# Nanobody design against a Zoogloea hemerythrin-like domain-containing protein

Target sequence: MSNIPEWRAELATGSAEIDSQHRHLLELARKVVDSFDTAGCDRETFHWHLNELAVLADEHFATEEALLSAHGDPLLSKHRAEHDQYREQITGLLMAAMRGKLDRAGLCQVLHDWTTHHLLETDMGSRQYLVEHHAP

Starting nanobody, numbered sequentially along its chain: QVQLVESGGGLVQAGGSLRLSCAASGSTFPMLLMGWYRQAPGKQRDFLAVIALRGRTDYADSVKGRFTISRDNAKNTAYLQMNSLKVEDTAVYYCAALSASGSGGTYWGQGTQVTVSS

Structure prediction before any mutation:
């Protein structure tokens, strides 16, 4: 059983584009874990899902960085550093998968930490934006 | 379409060295990961080494210290330097690669024979 967070309305950021990407990221992370667990799922299908997740994550990071940059957000450099860390973690998953040493606990831990921390960072940005736009 | 071609295999005496090459063609982008595996007759294909685009490496315990993986990204080529070869290293050696593009999974070469004589 995967411990990847399910999409819930409480995770909405106020940006339809970001919310769509977060939903898709959660769906792909679950597919990656599920394809790892499925008896008879071939290595190519698992690698395809993991590669798809890596591509979407990179596109999502670029979108967030552009949004933060456009608004002059002082946390931009912290977000970039965090995104680089996640890129390294995904590379590690790909390498472990190629050597046949990736275990379920390790896979789920990285994907859980990544999805949970990423959603929390976005939620904080959303709340600040909503306060700024709800003046009496 | 990506194609992997191994070269550098052959016959060598125990204690000797060989350098294998794996050239990826049909892609304008470097491979995200490149790795080496081997398969002796009647045995499963075994992982040996992997190298990521930025140079991060990992090795099977059985070859640590004797084998070194490297890559030349401009040539889209990975190398496996094999030193202190033993008869038990006799196998067909395969290259594998994962493309940076999202068009497919793992690519495999056709293999190159390495034979270590005592």
């Amino acid at each position: 059983m995967s411990n990847i967070p399910e999409w819930r309305a409480e995770l909405a950021t106020g940006s339809a584009e970001i919310d769509s990407q977060h939903r898709h990221l959660l769906e792909l992370a679950r597919k990656v874990v599920d394809s790892f667990d499925t008896a008879g799922c071939d290595r190519e299908t698992f690698h395809w899902h993991l590669n798809e997740l890596a591509v979407l994550a990179d596109e999502h990071f670029a979108t967030e960085e552009a949004l933060l940059s456009a608004h002059g957000d002082p946390l931009l450099s912290k977000h970039r550093a965090e995104h680089d860390q996640y890129r390294e973690q995904i590379t590690g998953l790909l390498m472990a998968a190629m050597r046949g040493k990736l275990d379920r606990a390790g896979l789920c831990q990285v994907l859980h930490d990544w999805t949970t921390h990423h959603l929390l960072e976005t939620d904080m940005g959303s709340r600040q934006y909503l306060v700024e736009h709800h003046a009496p | 379409q990506v194609q992997l071609v191994e070269s550098g295999g052959g016959l060598v005496q125990a204690g000797g060295s060989l350098r294998l090459s794996c050239a990826a063609s049909g892609s304008t982008f470097p491979m995200l990961l490149m790795g080496w595996y081997r398969q002796a007759p009647g045995k499963q294909r075994d992982f040996l080494a992997v190298i990521a685009l930025r140079g991060r490496t990992d090795y099977a315990d059985s070859v640590k210290g004797r084998f070194t993986i490297s890559r030349d990204n401009a040539k889209n080529t990975a190398y496996l330097q094999m030193n202190s070869l033993k008869v038990e290293d006799t196998a067909v050696y395969y290259c594998a690669a994962l493309s940076a593009s999202g068009s497919g999974g793992t690519y495999w070469g056709q293999g190159t024979q390495v034979t270590v004589s005592s």

All structures and binding effects here are computed predictions, not experimental findings.

## CDR1 and the target's L94–M98 patch

The first variant changes L to F at position 33, where the CDR1 leucine rests against target L94, M95 and M98. Predicted affinity falls relative to the starting design, which remains the reference. No reliable pose emerges; the rigid ring may be too bulky for this hydrophobic patch.

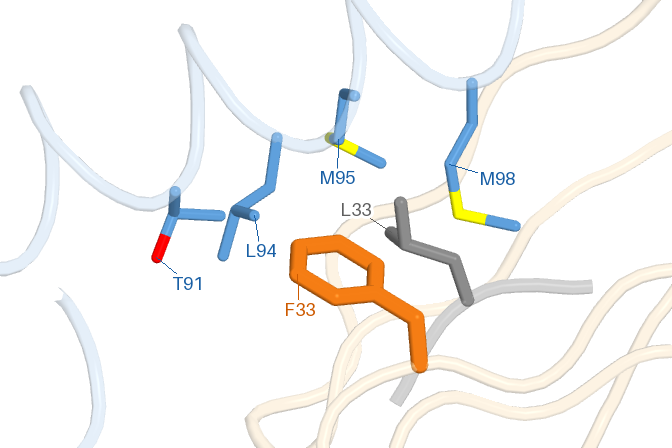
L to F at binder position 33 near target L94, M95 and M98, with the old side chain gray, the new one orange and target residues blue. Only one of the repeated predictions is pictured each time, with dashes for its possible hydrogen bonds; the discussion ignores those that don't recur across predictions.

## CDR2 and CDR3 along the target helices

Next come Y to V at position 59, whose backbone hydrogen-bonds to target R99, and G to D at position 105, which has no stable contact. Predicted affinity is about level, so the reference stays. Neither new residue holds a contact, but binder G104 gains a backbone bond to target N51, perhaps offsetting the lost one.

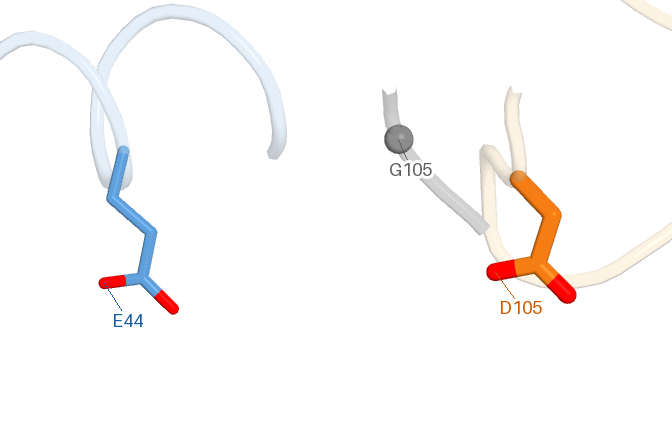
G to D at binder position 105, shown with target E44.

G to R at position 102 replaces a CDR3 glycine with no lasting target contact. The variant comes out ahead in the prediction and becomes the reference. The arginine lies against target E52, and its length and positive charge probably suit this acidic stretch of helix.

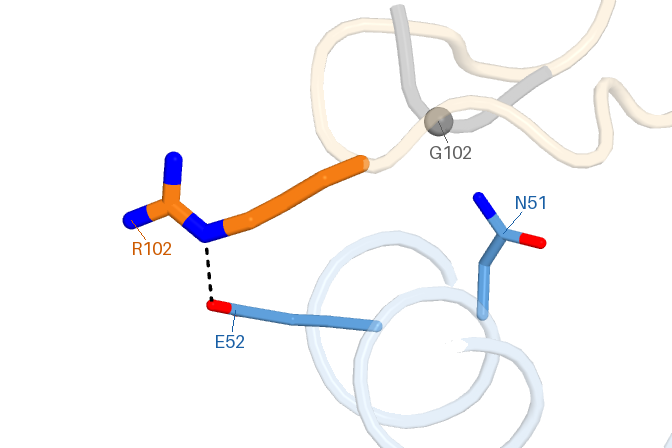
G to R at binder position 102, beside target N51 and E52.

D to S at position 58 is paired with S to G at position 99. Binder D58 packs and forms a salt bridge with target R99, while binder S99 bonds through its backbone to target N51. The pair is predicted to weaken binding and is dropped. The new serine hydrogen-bonds to target R99, and the glycine only grazes target V55. The lost charge pair, a looser CDR3, or both could be responsible.

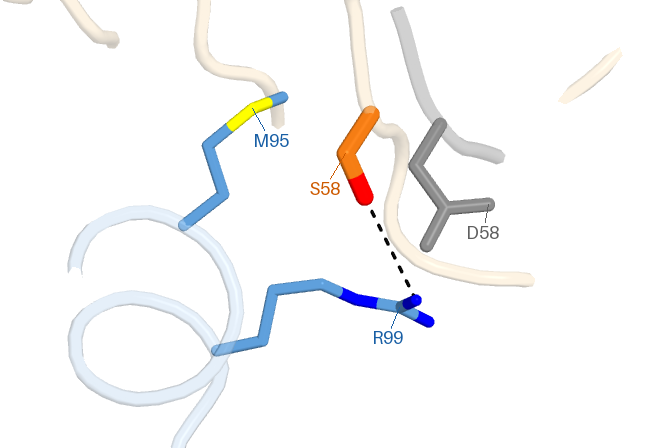
D to S at binder position 58, beside target M95 and R99.

Another variant combines A to R at position 52, S to A at position 103 and G to I at position 104. Binder A52 brushes target T91 and M95; the other two brush target W48, with G104 also near target N51. Predicted affinity falls sharply, and the reference holds. There is no dependable pose to interpret, though crowding by the larger side chains is plausible.

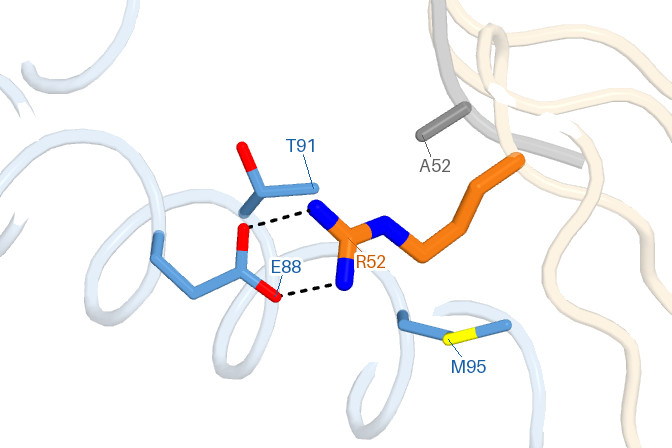
A to R at binder position 52, near target E88, T91 and M95.

## The hydrophobic patch and its borders

L to R at position 33 again replaces the leucine lying on target L94, M95 and M98. This variant comes out far behind in the prediction and is discarded. It too lacks a reliable pose. Both replacements are larger than leucine, suggesting limited room, and arginine also brings charge to a nonpolar surface.

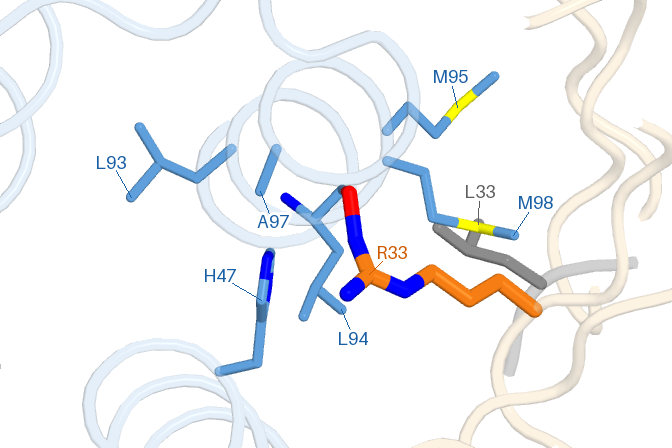
L to R at binder position 33, with target residues including L94, M95 and M98.

A to Y at position 52, R to N at position 56 and A to M at position 100 come together. The alanines lightly touch target T91 and M95, and target V55, respectively. Binder R56 lies on target M95 and holds target E88 by a salt bridge and a bond to its backbone. The set is predicted to weaken binding greatly and is not kept. Without a credible pose the cause is uncertain, but asparagine cannot form that salt bridge, and position 52 is again enlarged.

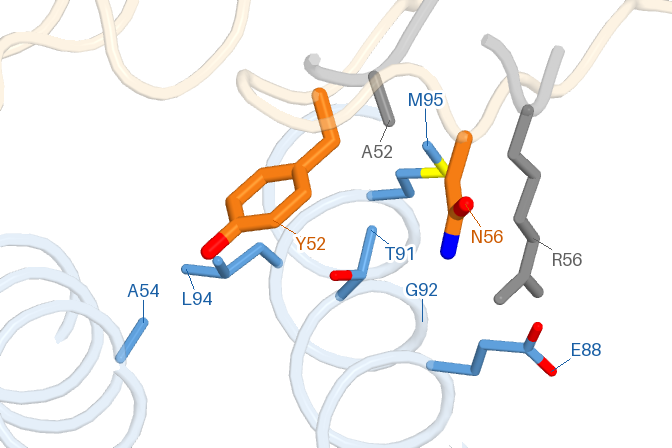
R to N at binder position 56 and A to Y at position 52, near target E88, T91 and M95.

The next edits are D to G at position 58, S to P at position 99 and A to S at position 100. The old residues respectively pair with target R99, bond to target N51 and graze target V55. Predicted affinity hardly moves, leaving the reference in place. The glycine only skims target M95, the proline keeps the backbone bond to N51, and the serine still grazes V55. Binder D58 thus appears dispensable here, hinting that the earlier loss owed something to glycine at position 99.

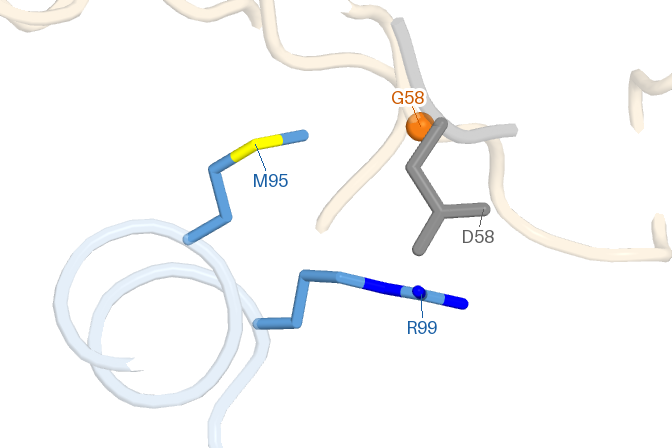
D to G at binder position 58, beside target M95 and R99.

## The helix from target W48 to E59

A to L at position 100 and S to G at position 103 alter residues that just reach target V55 and W48, respectively. Predicted affinity rises, and both edits enter the reference. Binder L100 packs against target A54, V55 and D58, and binder G103 makes a backbone bond to target E52. Binder D61 also gains a salt bridge to target R99. Fuller packing and a more pliable loop may both contribute.

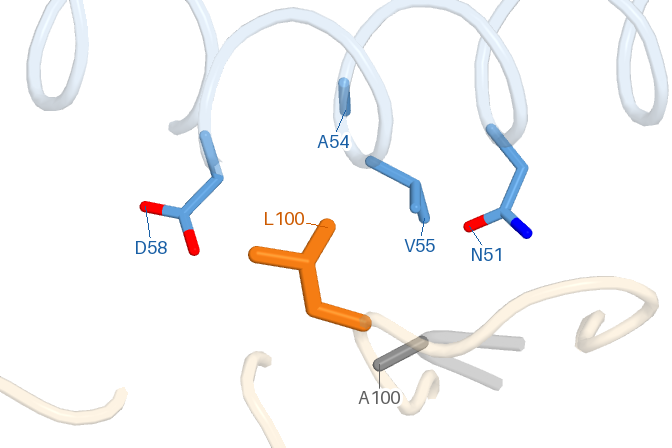
A to L at binder position 100, beside target N51, A54, V55 and D58.

L to R at position 32, M to F at position 34 and S to Q at position 101 follow. Binder L32 skims target T91 and L94, M34 has no stable contact, and S101 skims target N51 and V55. The combination is predicted to strengthen binding and becomes the reference.

Binder R32 hydrogen-bonds to target N51, packs on target A54 and forms a salt bridge with target D58. Binder F34 makes no steady contact, and Q101 lightly touches target N51, E52 and V55. The backbone bond to N51 passes from binder G104 to S99, and L100 loses its packing on A54 and V55. The arginine is the likeliest contributor, although no variant isolates it.

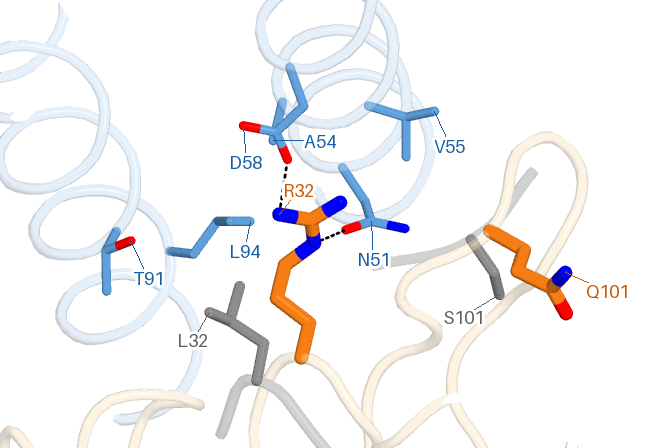
L to R at binder position 32 and S to Q at position 101, near target N51, A54, V55 and D58.

G to K at position 103 replaces the glycine whose backbone bonds to target E52. Predicted affinity is essentially unchanged, and glycine stays. Lysine keeps that bond, which needs no particular side chain. Binder R102 gains packing on target V55, while binder D61 loses its bridge to target R99.

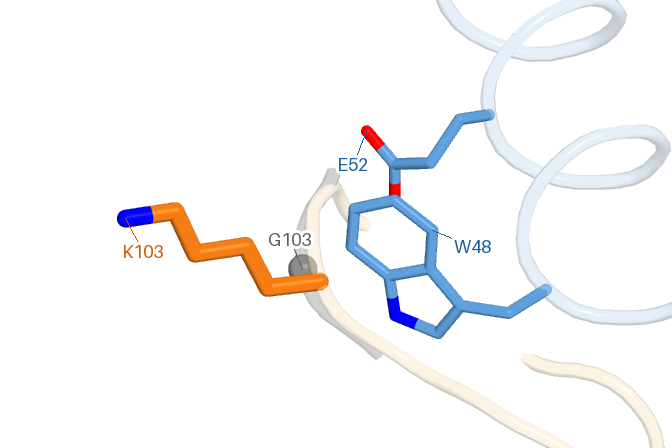
G to K at binder position 103, beside target W48 and E52.

## The edges near target R87 and W48

R to M at position 54 removes a CDR2 positive charge close to target R87. The variant comes out level in the prediction and is not adopted. Methionine finds no stable contact, suggesting that the like charges cost little.

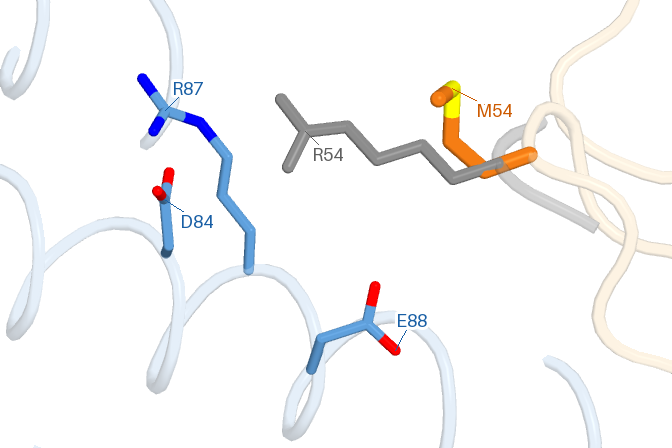
R to M at binder position 54, near target D84, R87 and E88.

G to V at position 103 and G to E at position 104 change glycines with backbone bonds to target E52 and W48, respectively. Predicted affinity holds steady, as does the reference. Binder V103 now bonds to W48 through its backbone, E104 rests on that ring, and binder V50 gains packing on target M98. The loop seems able to trade one set of contacts for another.

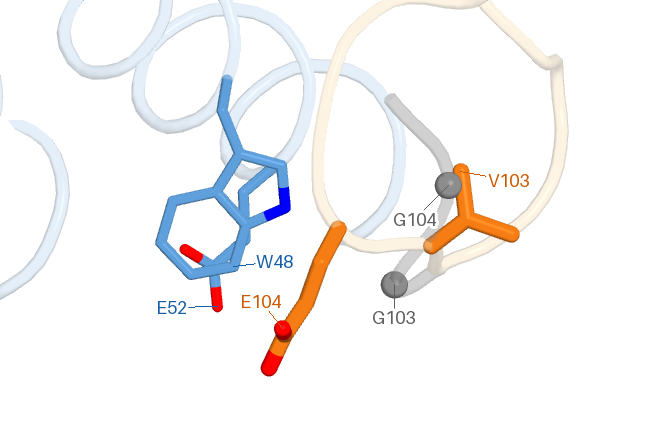
G to V at binder position 103 and G to E at position 104, beside target W48 and E52.

R to G at position 54, near target R87, accompanies L to M at position 100, which now only brushes target V55. The pair is predicted to leave binding much the same and is set aside. Glycine makes no lasting contact, and methionine grazes target V55 and D58. Neither side chain appears to bear much of the interface.

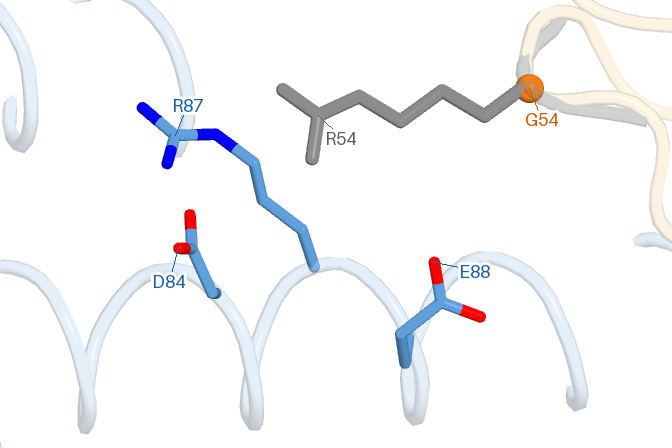
R to G at binder position 54, near target D84, R87 and E88.

## Contacts across both helices

R to K at position 32, R to G at position 56 and L to T at position 100 are tried together. Binder R32 engages target N51, A54 and D58; binder R56 holds target E88 and M95; binder L100 brushes target V55. Predicted affinity falls, so the reference stands. Lysine packs on target N51 and L94, glycine skims M95, and threonine still brushes V55. Binder R102 gains packing on V55, but losing both arginines' salt bridges probably outweighs that.

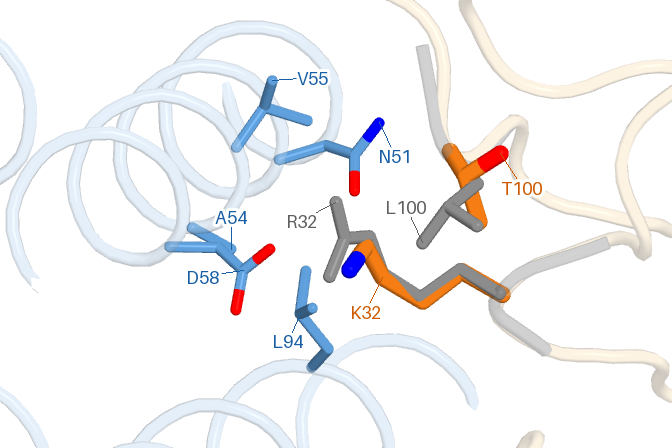
R to K at binder position 32 and L to T at position 100, near target N51, V55, D58 and L94.

Another set is Y to F at position 59, L to W at position 98 and G to S at position 105. The old residues respectively bond to target R99, pack on target N51 and L94, and graze target W48. The prediction puts this variant about even with the reference, which is retained.

Binder F59 keeps the backbone bond, and S105 has no stable contact. Binder W98 spreads over target H47, L50, N51, L94, A97 and M98 and hydrogen-bonds to N51, while binder L100 gains packing on target N51, A54 and L94. However, binder R32 and S99 lose their bonds to N51, and binder D61 its salt bridge, which may cancel the gains.

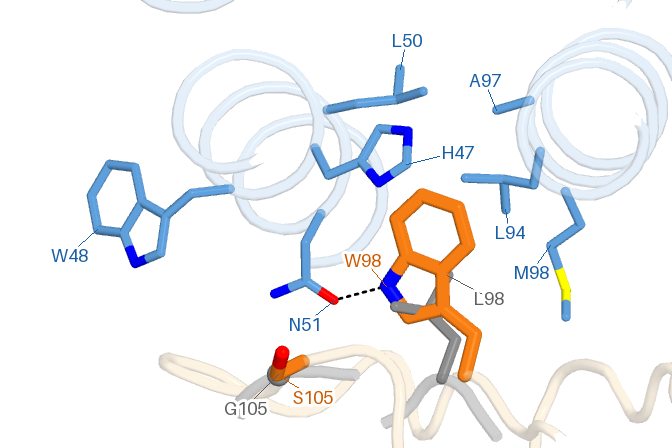
L to W at binder position 98 and G to S at position 105, with target residues including W48, N51, L94 and M98.

G to R at position 103 revisits the glycine bonded to target E52. Predicted affinity neither rises nor falls appreciably, and the edit is not kept. As with lysine, the backbone bond persists and no salt bridge appears, so the side chain probably contributes little.

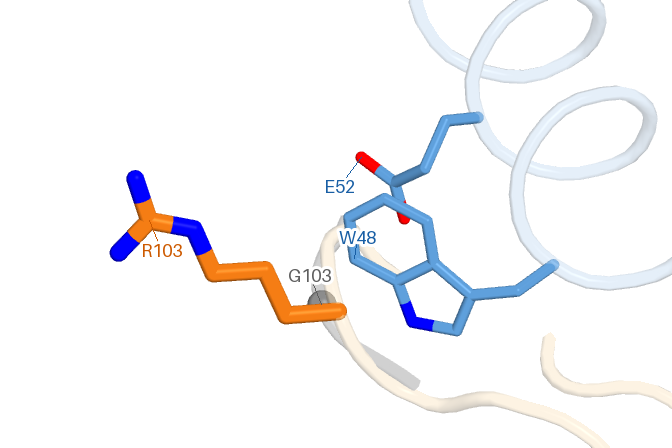
G to R at binder position 103, beside target W48 and E52.

R to T at position 32 joins V to M at position 50 and L to T at position 98. The arginine engages target N51, A54 and D58, the valine rests on target M95, and the leucine on target N51 and L94. This variant comes out far behind in the prediction and is dropped.

Binder T32 loses steady contact, T98 only grazes target N51 and M98, and M50 packs on target M95 and M98. Binder R54 replaces R56 in the bridge to target E88, and L100 gains packing on target A54. Binder F47 loses its packing on M98, and D61 its bridge to target R99. The threonines are probably too short to replace the old contacts, though the edits are not separated.

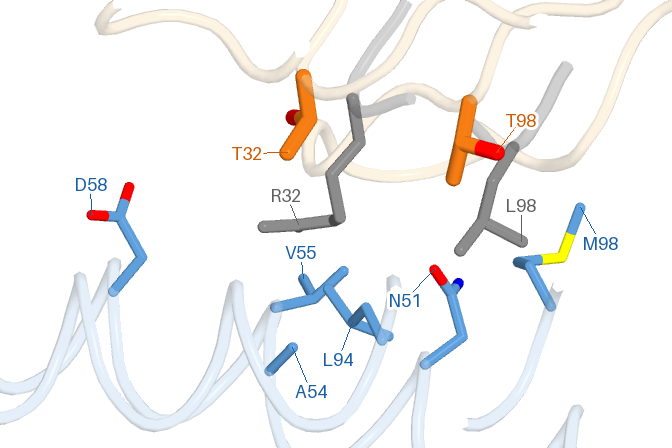
R to T at binder position 32 and L to T at position 98, near target N51, D58, L94 and M98.

## What the predictions favor

The best design carries R32, F34, L100, Q101, R102 and G103. Its predicted affinity is far above the start's, with moderate confidence in the modelled interface.

Final sequence: QVQLVESGGGLVQAGGSLRLSCAASGSTFPMRLFGWYRQAPGKQRDFLAVIALRGRTDYADSVKGRFTISRDNAKNTAYLQMNSLKVEDTAVYYCAALSLQRGGGTYWGQGTQVTVSS

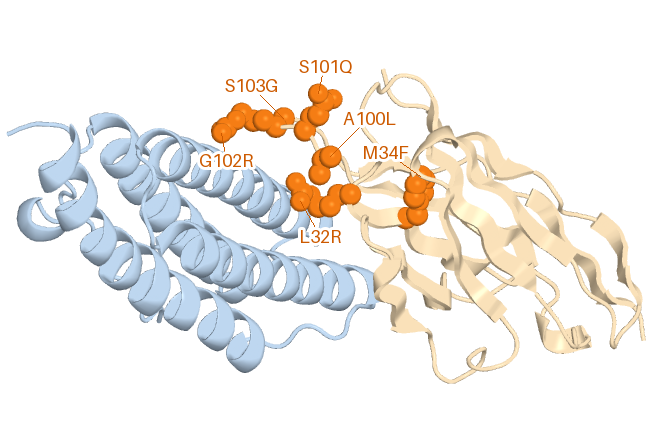
The final complex, with the target pale blue, the binder pale orange and side chains that differ from the start as orange spheres.

The predictions favor a snug hydrophobic center on target L94, M95 and M98, supplied by binder L33, Y37, F47, V50 and L98, with Y37 also bonding to the M98 backbone. Around it, they favor arginines reaching acidic residues: binder R32 to target D58, R56 to target E88, and R102 to target E59 in the final model. Only R102 shows its benefit as a lone edit.

Binder D58, Y59 and D61 meet target R99, though each contact can be lost without a net predicted cost. CDR3 backbone bonds line target W48, N51 and E52, and binder positions 54 and 103 tolerate varied side chains. The predictions argue against phenylalanine or arginine at position 33. On the weaker evidence of combined edits, they also disfavor bulk at position 52, glycine at 99, threonine at 98, and replacing the arginines at 32 and 56.